# Designing a minibinder against a dinitrogenase cofactor biosynthesis domain

Target: MNQRIAVAIEELPGNIYVVAENFSRCSKFVVCEINSKKIVVQKETYFNPLNGHQKSQSQLPGYINQFDVDYIIAGVMDKKTLSNFHQFRINVITAPKLQFKDALEQFLFGKLNRYVEKIEEDN

Starting binder: SAEEKRKIKKPYYDRAAVLIEENGISDDASQRIFMHLPAIVEKGDKTPEEAFEEAKRQVEANA

The target was a dinitrogenase iron-molybdenum cofactor biosynthesis domain-containing protein from an Ignavibacteriales bacterium. The site centered on two target helices, one bearing Q59, G62, Y63 and Q66, the other K80, N84 and F88. Beside them lay strand residues R4, Q42, E44 and Y46 and loop residues P49, L50 and D68. The 63-residue binder met this surface with its helices 1 and 2.

All structures and binding outcomes here came from a predictive model, not from measurement. Each trial made replacements in the binder and was compared with the working design, the best found up to then.

## 1. E3N+A17F

On helix 1, E3 hydrogen-bonded to target Q42 near the like-charged E44, and A17 rested against target L50. The pair was predicted to improve binding and became the working design. N3 kept the hydrogen bond without the charge, while F17 reached target P49, L50, K55, Q59, L60 and Y63. The ring probably filled space that alanine left empty, although neither replacement was tested alone.

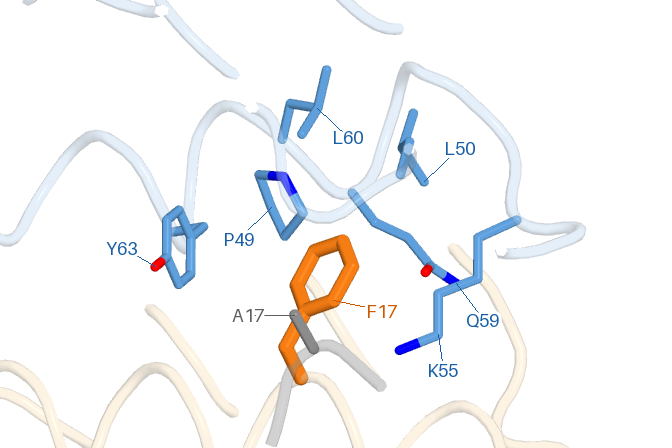
A17F with target P49, L50, Q59 and Y63; in close-ups the old side chain is gray, the new one orange and target residues blue. Throughout, dashed lines are the polar contacts of just the one model drawn; only those that persist from model to model count as bonds in the text.

## 2. D28H

D28, on helix 2, formed a salt bridge with target K80. The variant ranked about level with the working design and was not kept. H28 found no lasting partner, suggesting that the bridge contributed little, as is common for charge pairs exposed to water.

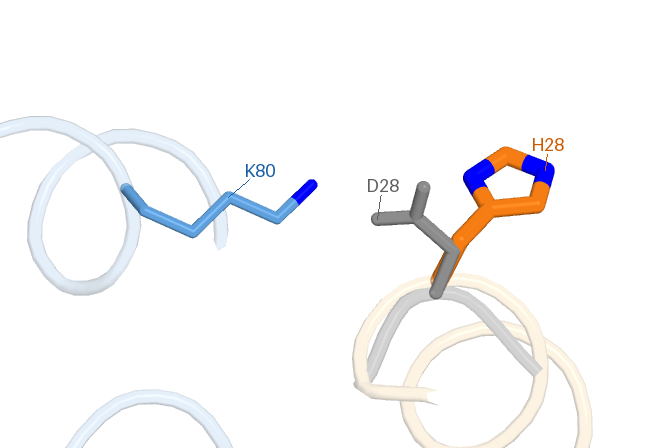
D28H beside target K80.

## 3. D14Y+F17L+D27N

D14 hydrogen-bonded to target Y63, F17 occupied the neighboring hydrophobic patch, and D27 on helix 2 hydrogen-bonded to target S56, S58 and Q59. This combination scored far below the working design. Y14 leaned on P49 instead of bonding to Y63, L17 missed K55 and L60, and N27 lost S56. Any of these losses could have mattered.

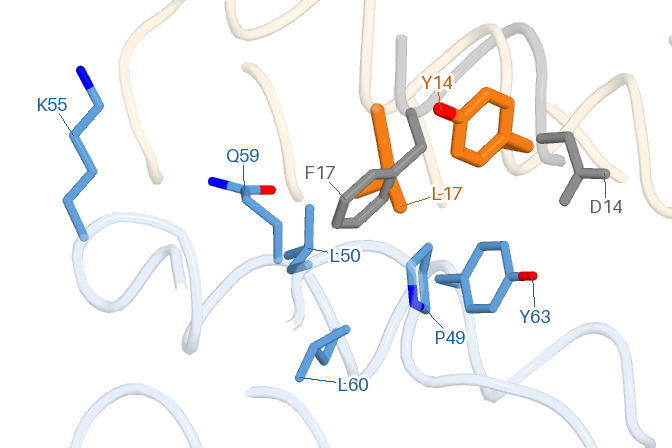
F17L and D14Y with target P49, L50, L60 and Y63.

## 4. R6E+F34N+P38H

R6 on helix 1 lay against the like-charged target R4. On helix 2, F34 covered target G62 and Y63, and P38 grazed N65. The set was predicted to impair binding severely, even though E6 gained a salt bridge to R4 and a hydrogen bond to Y46, and H38 bonded to D68. N34 no longer reached Y63, so the new polar links may not have repaid the lost aromatic packing.

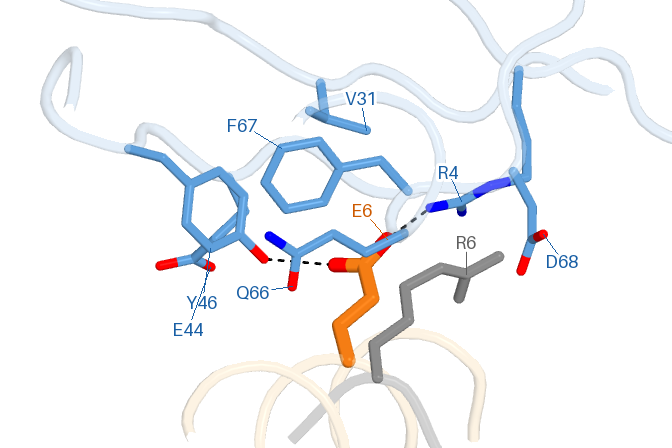
R6E with target R4, E44, Y46 and D68.

## 5. F17L+Q31H+F34I

F17 and F34 both touched target Y63, while Q31 on helix 2 hydrogen-bonded to target Q87 and the backbone of N84. By the model, this variant was much less likely to bind. It could not be placed reliably on the target, so its contacts were unknown. Removing both rings together may have stripped away too much nonpolar surface.

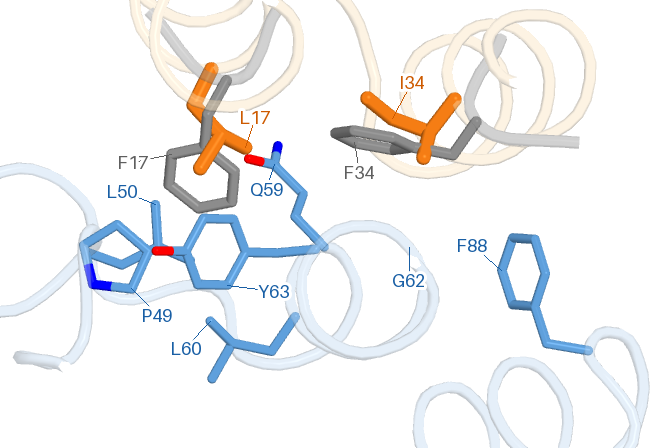
F17L and F34I with target L50, G62, Y63 and F88.

## 6. Y13A+D14G+E21D

Along helix 1, Y13 lay against target Y63 and Q66, D14 bonded to Y63, and E21 engaged H53 and formed a salt bridge with K55. The variant ranked much lower. A13 still touched Y63 and Q66, and D21 kept the bridge but lost H53, while G14 could not replace the bond to Y63. A smaller contact surface and glycine's tendency to loosen helices were plausible causes.

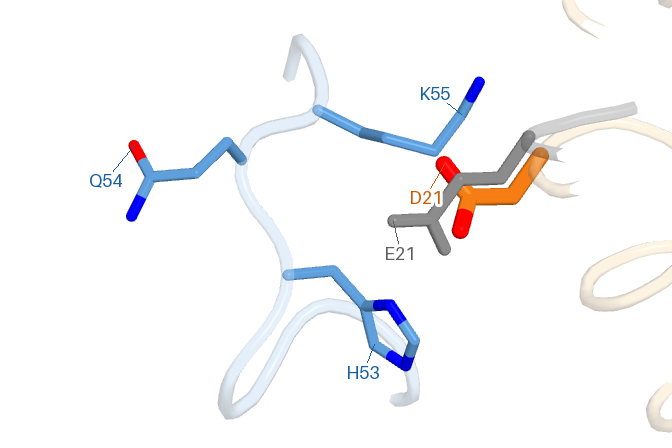
E21D with target H53, Q54 and K55.

## 7. I20A+Q31H+F34I

I20 on helix 1 only brushed target Q59, Q31 sat against N84, Q87 and F88, and F34 covered G62 and Y63. The replacements were predicted to diminish binding. A20 lost contact, H31 kept the Q87 bond but not the one to the N84 backbone, and I34 touched F88 instead of Y63. Binder Y13 and D14 also let go of Y63, which may explain the decline.

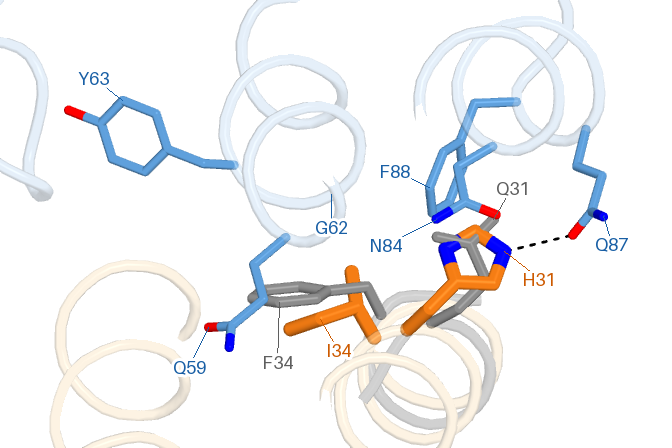
Q31H and F34I with target G62, Y63, N84, Q87 and F88.

## 8. K10Y+I20K+E21A

K10 on helix 1 rested on target Y46, I20 skimmed Q59, and E21 engaged H53 and K55. The variant scored far below the working design, and the model settled on no trustworthy arrangement of the complex. The loss therefore could not be traced to a particular contact.

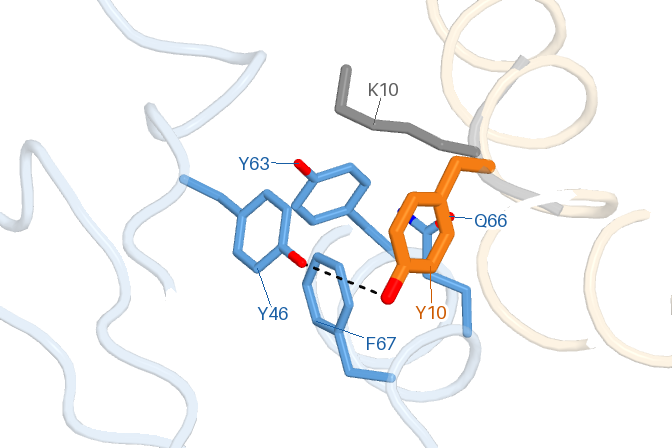
K10Y with target Y46, Y63, Q66 and F67.

## 9. F34A+P38E

F34 lay over target G62 and Y63, and P38, a turn further along, grazed N65. The pair ranked lower. A34 made only glancing contact, and E38 bonded to N65 but approached the like-charged D68. Binder Y13 and D14 again lost Y63. Since glycine has no side chain, G62 probably left a hollow that alanine could not fill.

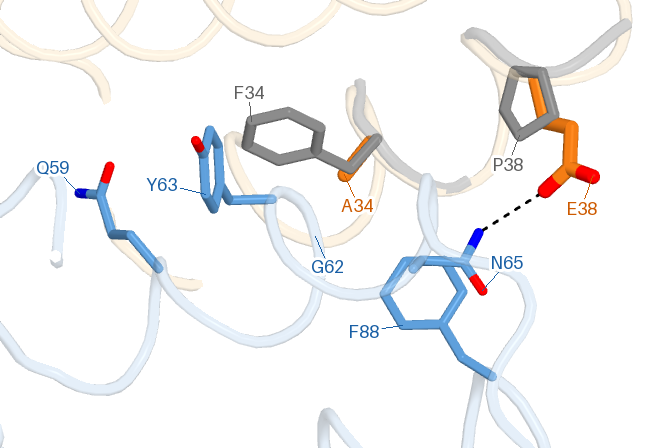
F34A and P38E with target G62, Y63, N65 and F88.

## 10. K9L+D14E+F34L

K9 on helix 1 formed a salt bridge with target D68, while D14 and F34 both engaged Y63. A large loss of binding was predicted, and no dependable placement emerged. D14E and F34L looked conservative, but a longer acid or a branched side chain may have suited Y63 poorly. Removing the charge of K9 was another possible cause.

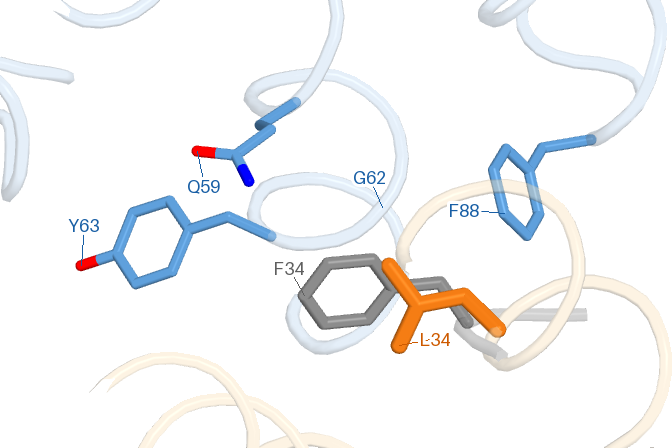
F34L with target Q59, G62, Y63 and F88.

## 11. E21Q

E21 hydrogen-bonded to target H53 and formed a salt bridge with K55. This single replacement was predicted to boost binding and entered the working design. Q21 gave up both partners and hydrogen-bonded to target Q59. An amide can donate as well as accept hydrogen bonds and costs less to remove from water than a charge, which may have favored glutamine.

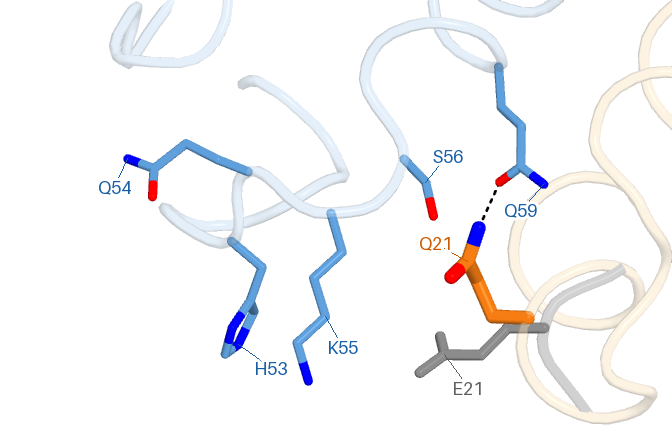
E21Q with target H53, K55 and Q59.

## 12. Y13G

Y13 lay against target Y63 and Q66. With glycine there, the binder was far less likely to bind, by the model. G13 retained only a faint contact with Q66. The result isolated position 13 as important, probably through both the ring's packing and the helix destabilization that glycine brings.

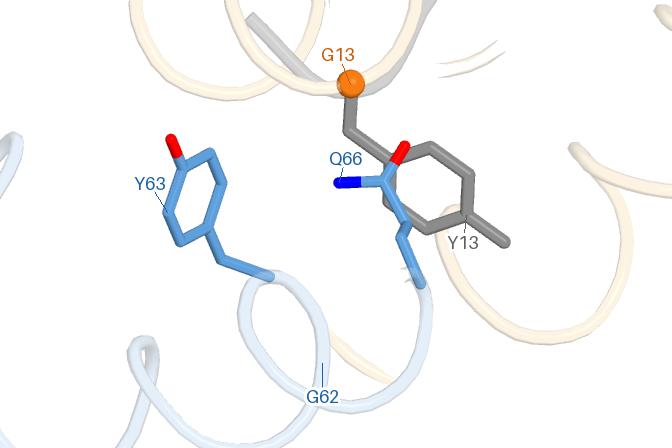
Y13G with target G62, Y63 and Q66.

## 13. A2E+N3E+F34Y

At the start of helix 1, A2 had no stable target partner and N3 bonded to target Q42; F34 covered G62 and Y63. The variant scored above the working design and replaced it. Y34 preserved the ring's contacts, and the restored E3 kept the Q42 bond. Although E2 and E3 neared acidic D68 and E44, binder R6 gained a salt bridge to target E33 and K9 a bond to the Q66 backbone. These may have helped, but no replacement could be credited alone.

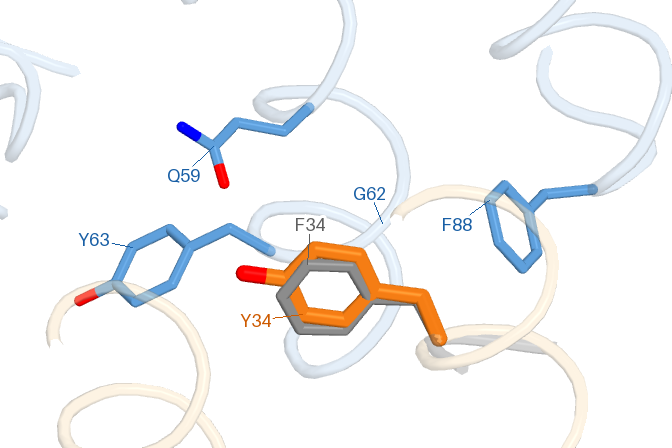
F34Y with target Q59, G62, Y63 and F88.

## 14. E3R+F17Y

E3 bonded to target Q42 near E44, and F17 contacted P49, L50, Q59, L60 and Y63. The pair was predicted to impair binding. R3 gained a salt bridge to E44, but Y17 lost L50 and L60. A hydroxyl may have been unwelcome among these leucines, though R3 could also have contributed.

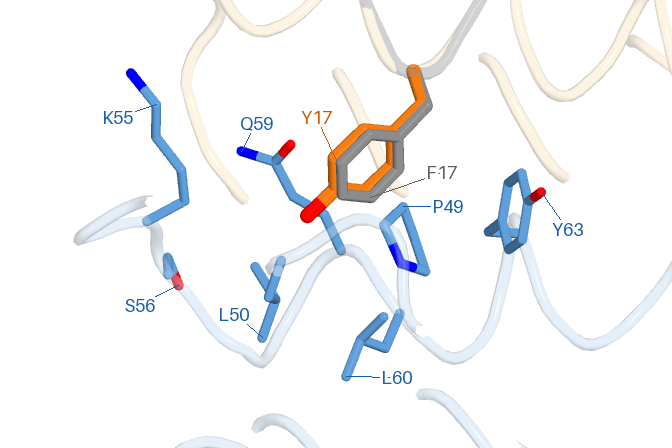
F17Y with target P49, L50, L60 and Y63.

## 15. K9T+K10R

K9 held target D68 and the Q66 backbone, and K10 rested on Y46. The variant ranked far lower. R10 still touched Y46, whereas T9 lost both partners, and the distant binder Q31 lost its hydrogen bonds. Threonine, short, uncharged and a poor helix former, was the likelier cause, though it was not tested alone.

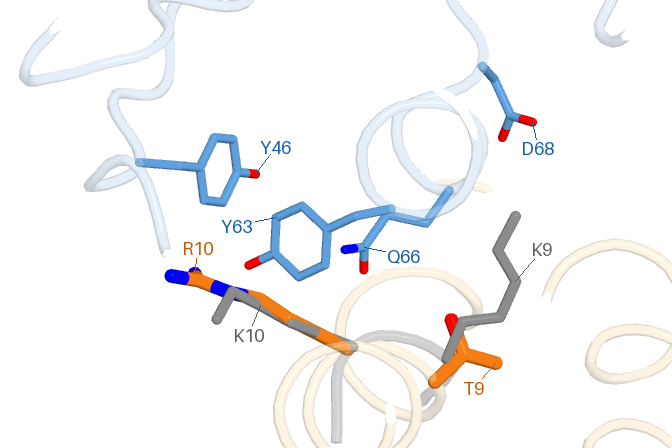
K10R and K9T with target Y46, Q66 and D68.

## 16. K7A+H36R+V41F

K7 on helix 1 and H36 and V41 on helix 2 made no persistent contact with the target. Replacing them was predicted to diminish binding sharply. The new residues made none either, yet binder K10 lost target Y46 and F17 lost Q59 and L60. Direct contacts did not explain this; the binder's own packing may have shifted.

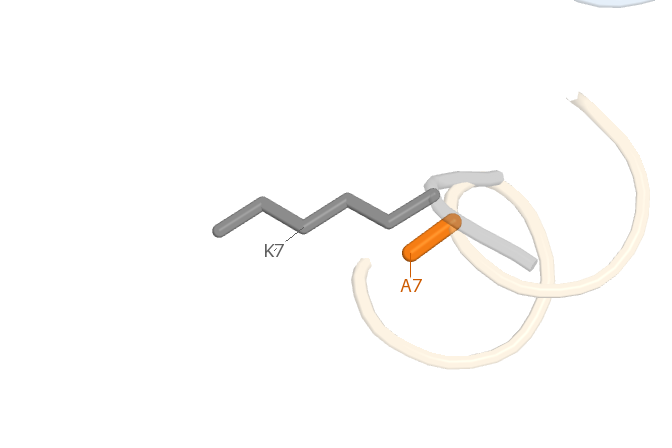
K7A, with no target residue near enough to draw.

## 17. K10D+I20G

K10 lay on target Y46, and I20 lightly touched Q59. The variant scored far below the working design and yielded no credible bound structure. Aspartate lacks lysine's long nonpolar stem, and both new residues favor helices poorly, so helix 1 may have suffered.

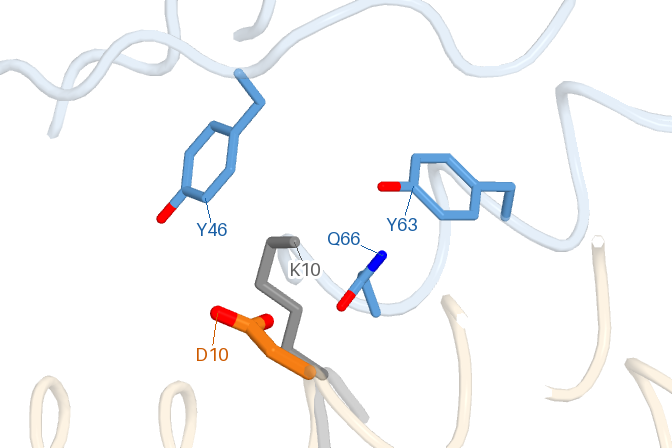
K10D with target Y46, Y63 and Q66.

## 18. P11A+M35L+H36R

P11 on helix 1 and H36 had no regular target partners, while M35 on helix 2 touched target F88. By the model, this variant was more likely to bind, and it became the working design. L35 kept F88, and A11 and R36 stayed clear of the target. Binder R6 gained a salt bridge to target E44, while E3 lost Q42. Removing a proline may have steadied helix 1, though this was not isolated. The presence of H36R here suggested that it was not the sole problem in trial 16.

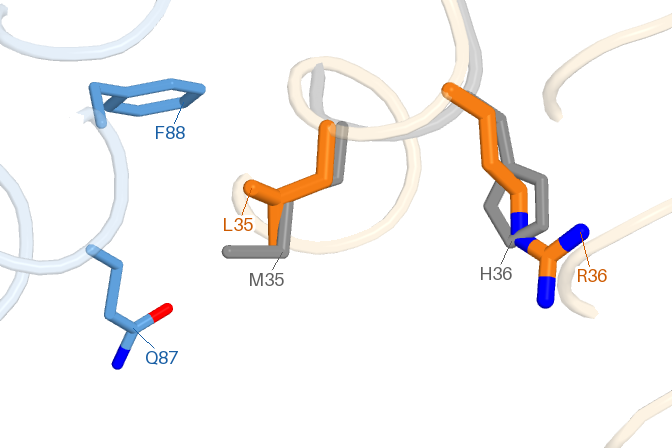
M35L and H36R with target Q87 and F88.

## The final design and what the target wants

The design from trial 18 was the best overall. It carried A2E+P11A+A17F+E21Q+F34Y+M35L+H36R, ranked far above the start and had a confidently predicted interface.

Final binder: SEEEKRKIKKAYYDRAFVLIQENGISDDASQRIYLRLPAIVEKGDKTPEEAFEEAKRQVEANA

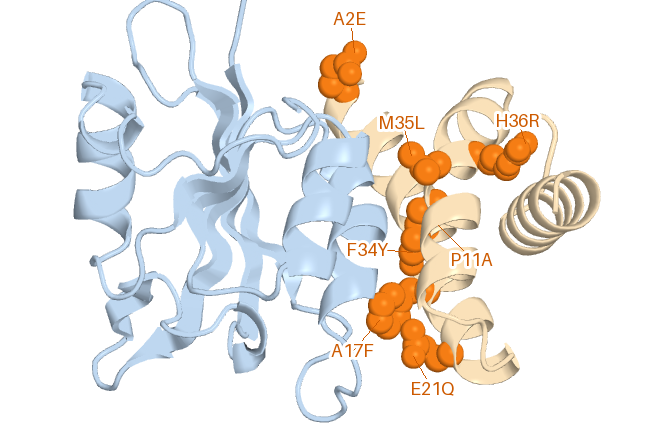
The final complex, with the target pale blue, the binder pale orange and side chains that differ from the start as orange spheres.

The predictions favored aromatic side chains around target Y63: tyrosine at binder position 13, phenylalanine at 17 against P49 and L50, and tyrosine or phenylalanine at 34 over G62. Leucine or methionine at 35 covered target F88.

Around this core, they favored lysine at 9 for target Q66 and D68, lysine at 10 for Y46, aspartate at 14 for Y63, and neutral glutamine at 21 for Q59. Binder D27 bonded to target S56, S58 and Q59, and Q31 to N84 and Q87. Of these polar choices, only position 21 was tested alone.

The predictions argued against glycine in helix 1, nonaromatic residues at 34, and leucine or tyrosine at 17, although most of this evidence came from combined replacements. Salt bridges were a poor guide: the one at 28 was dispensable, the one at 21 was better exchanged, and new ones did not rescue variants that lost packing. Overall, the model favored well-fitted rings on intact helices, edged by hydrogen bonds.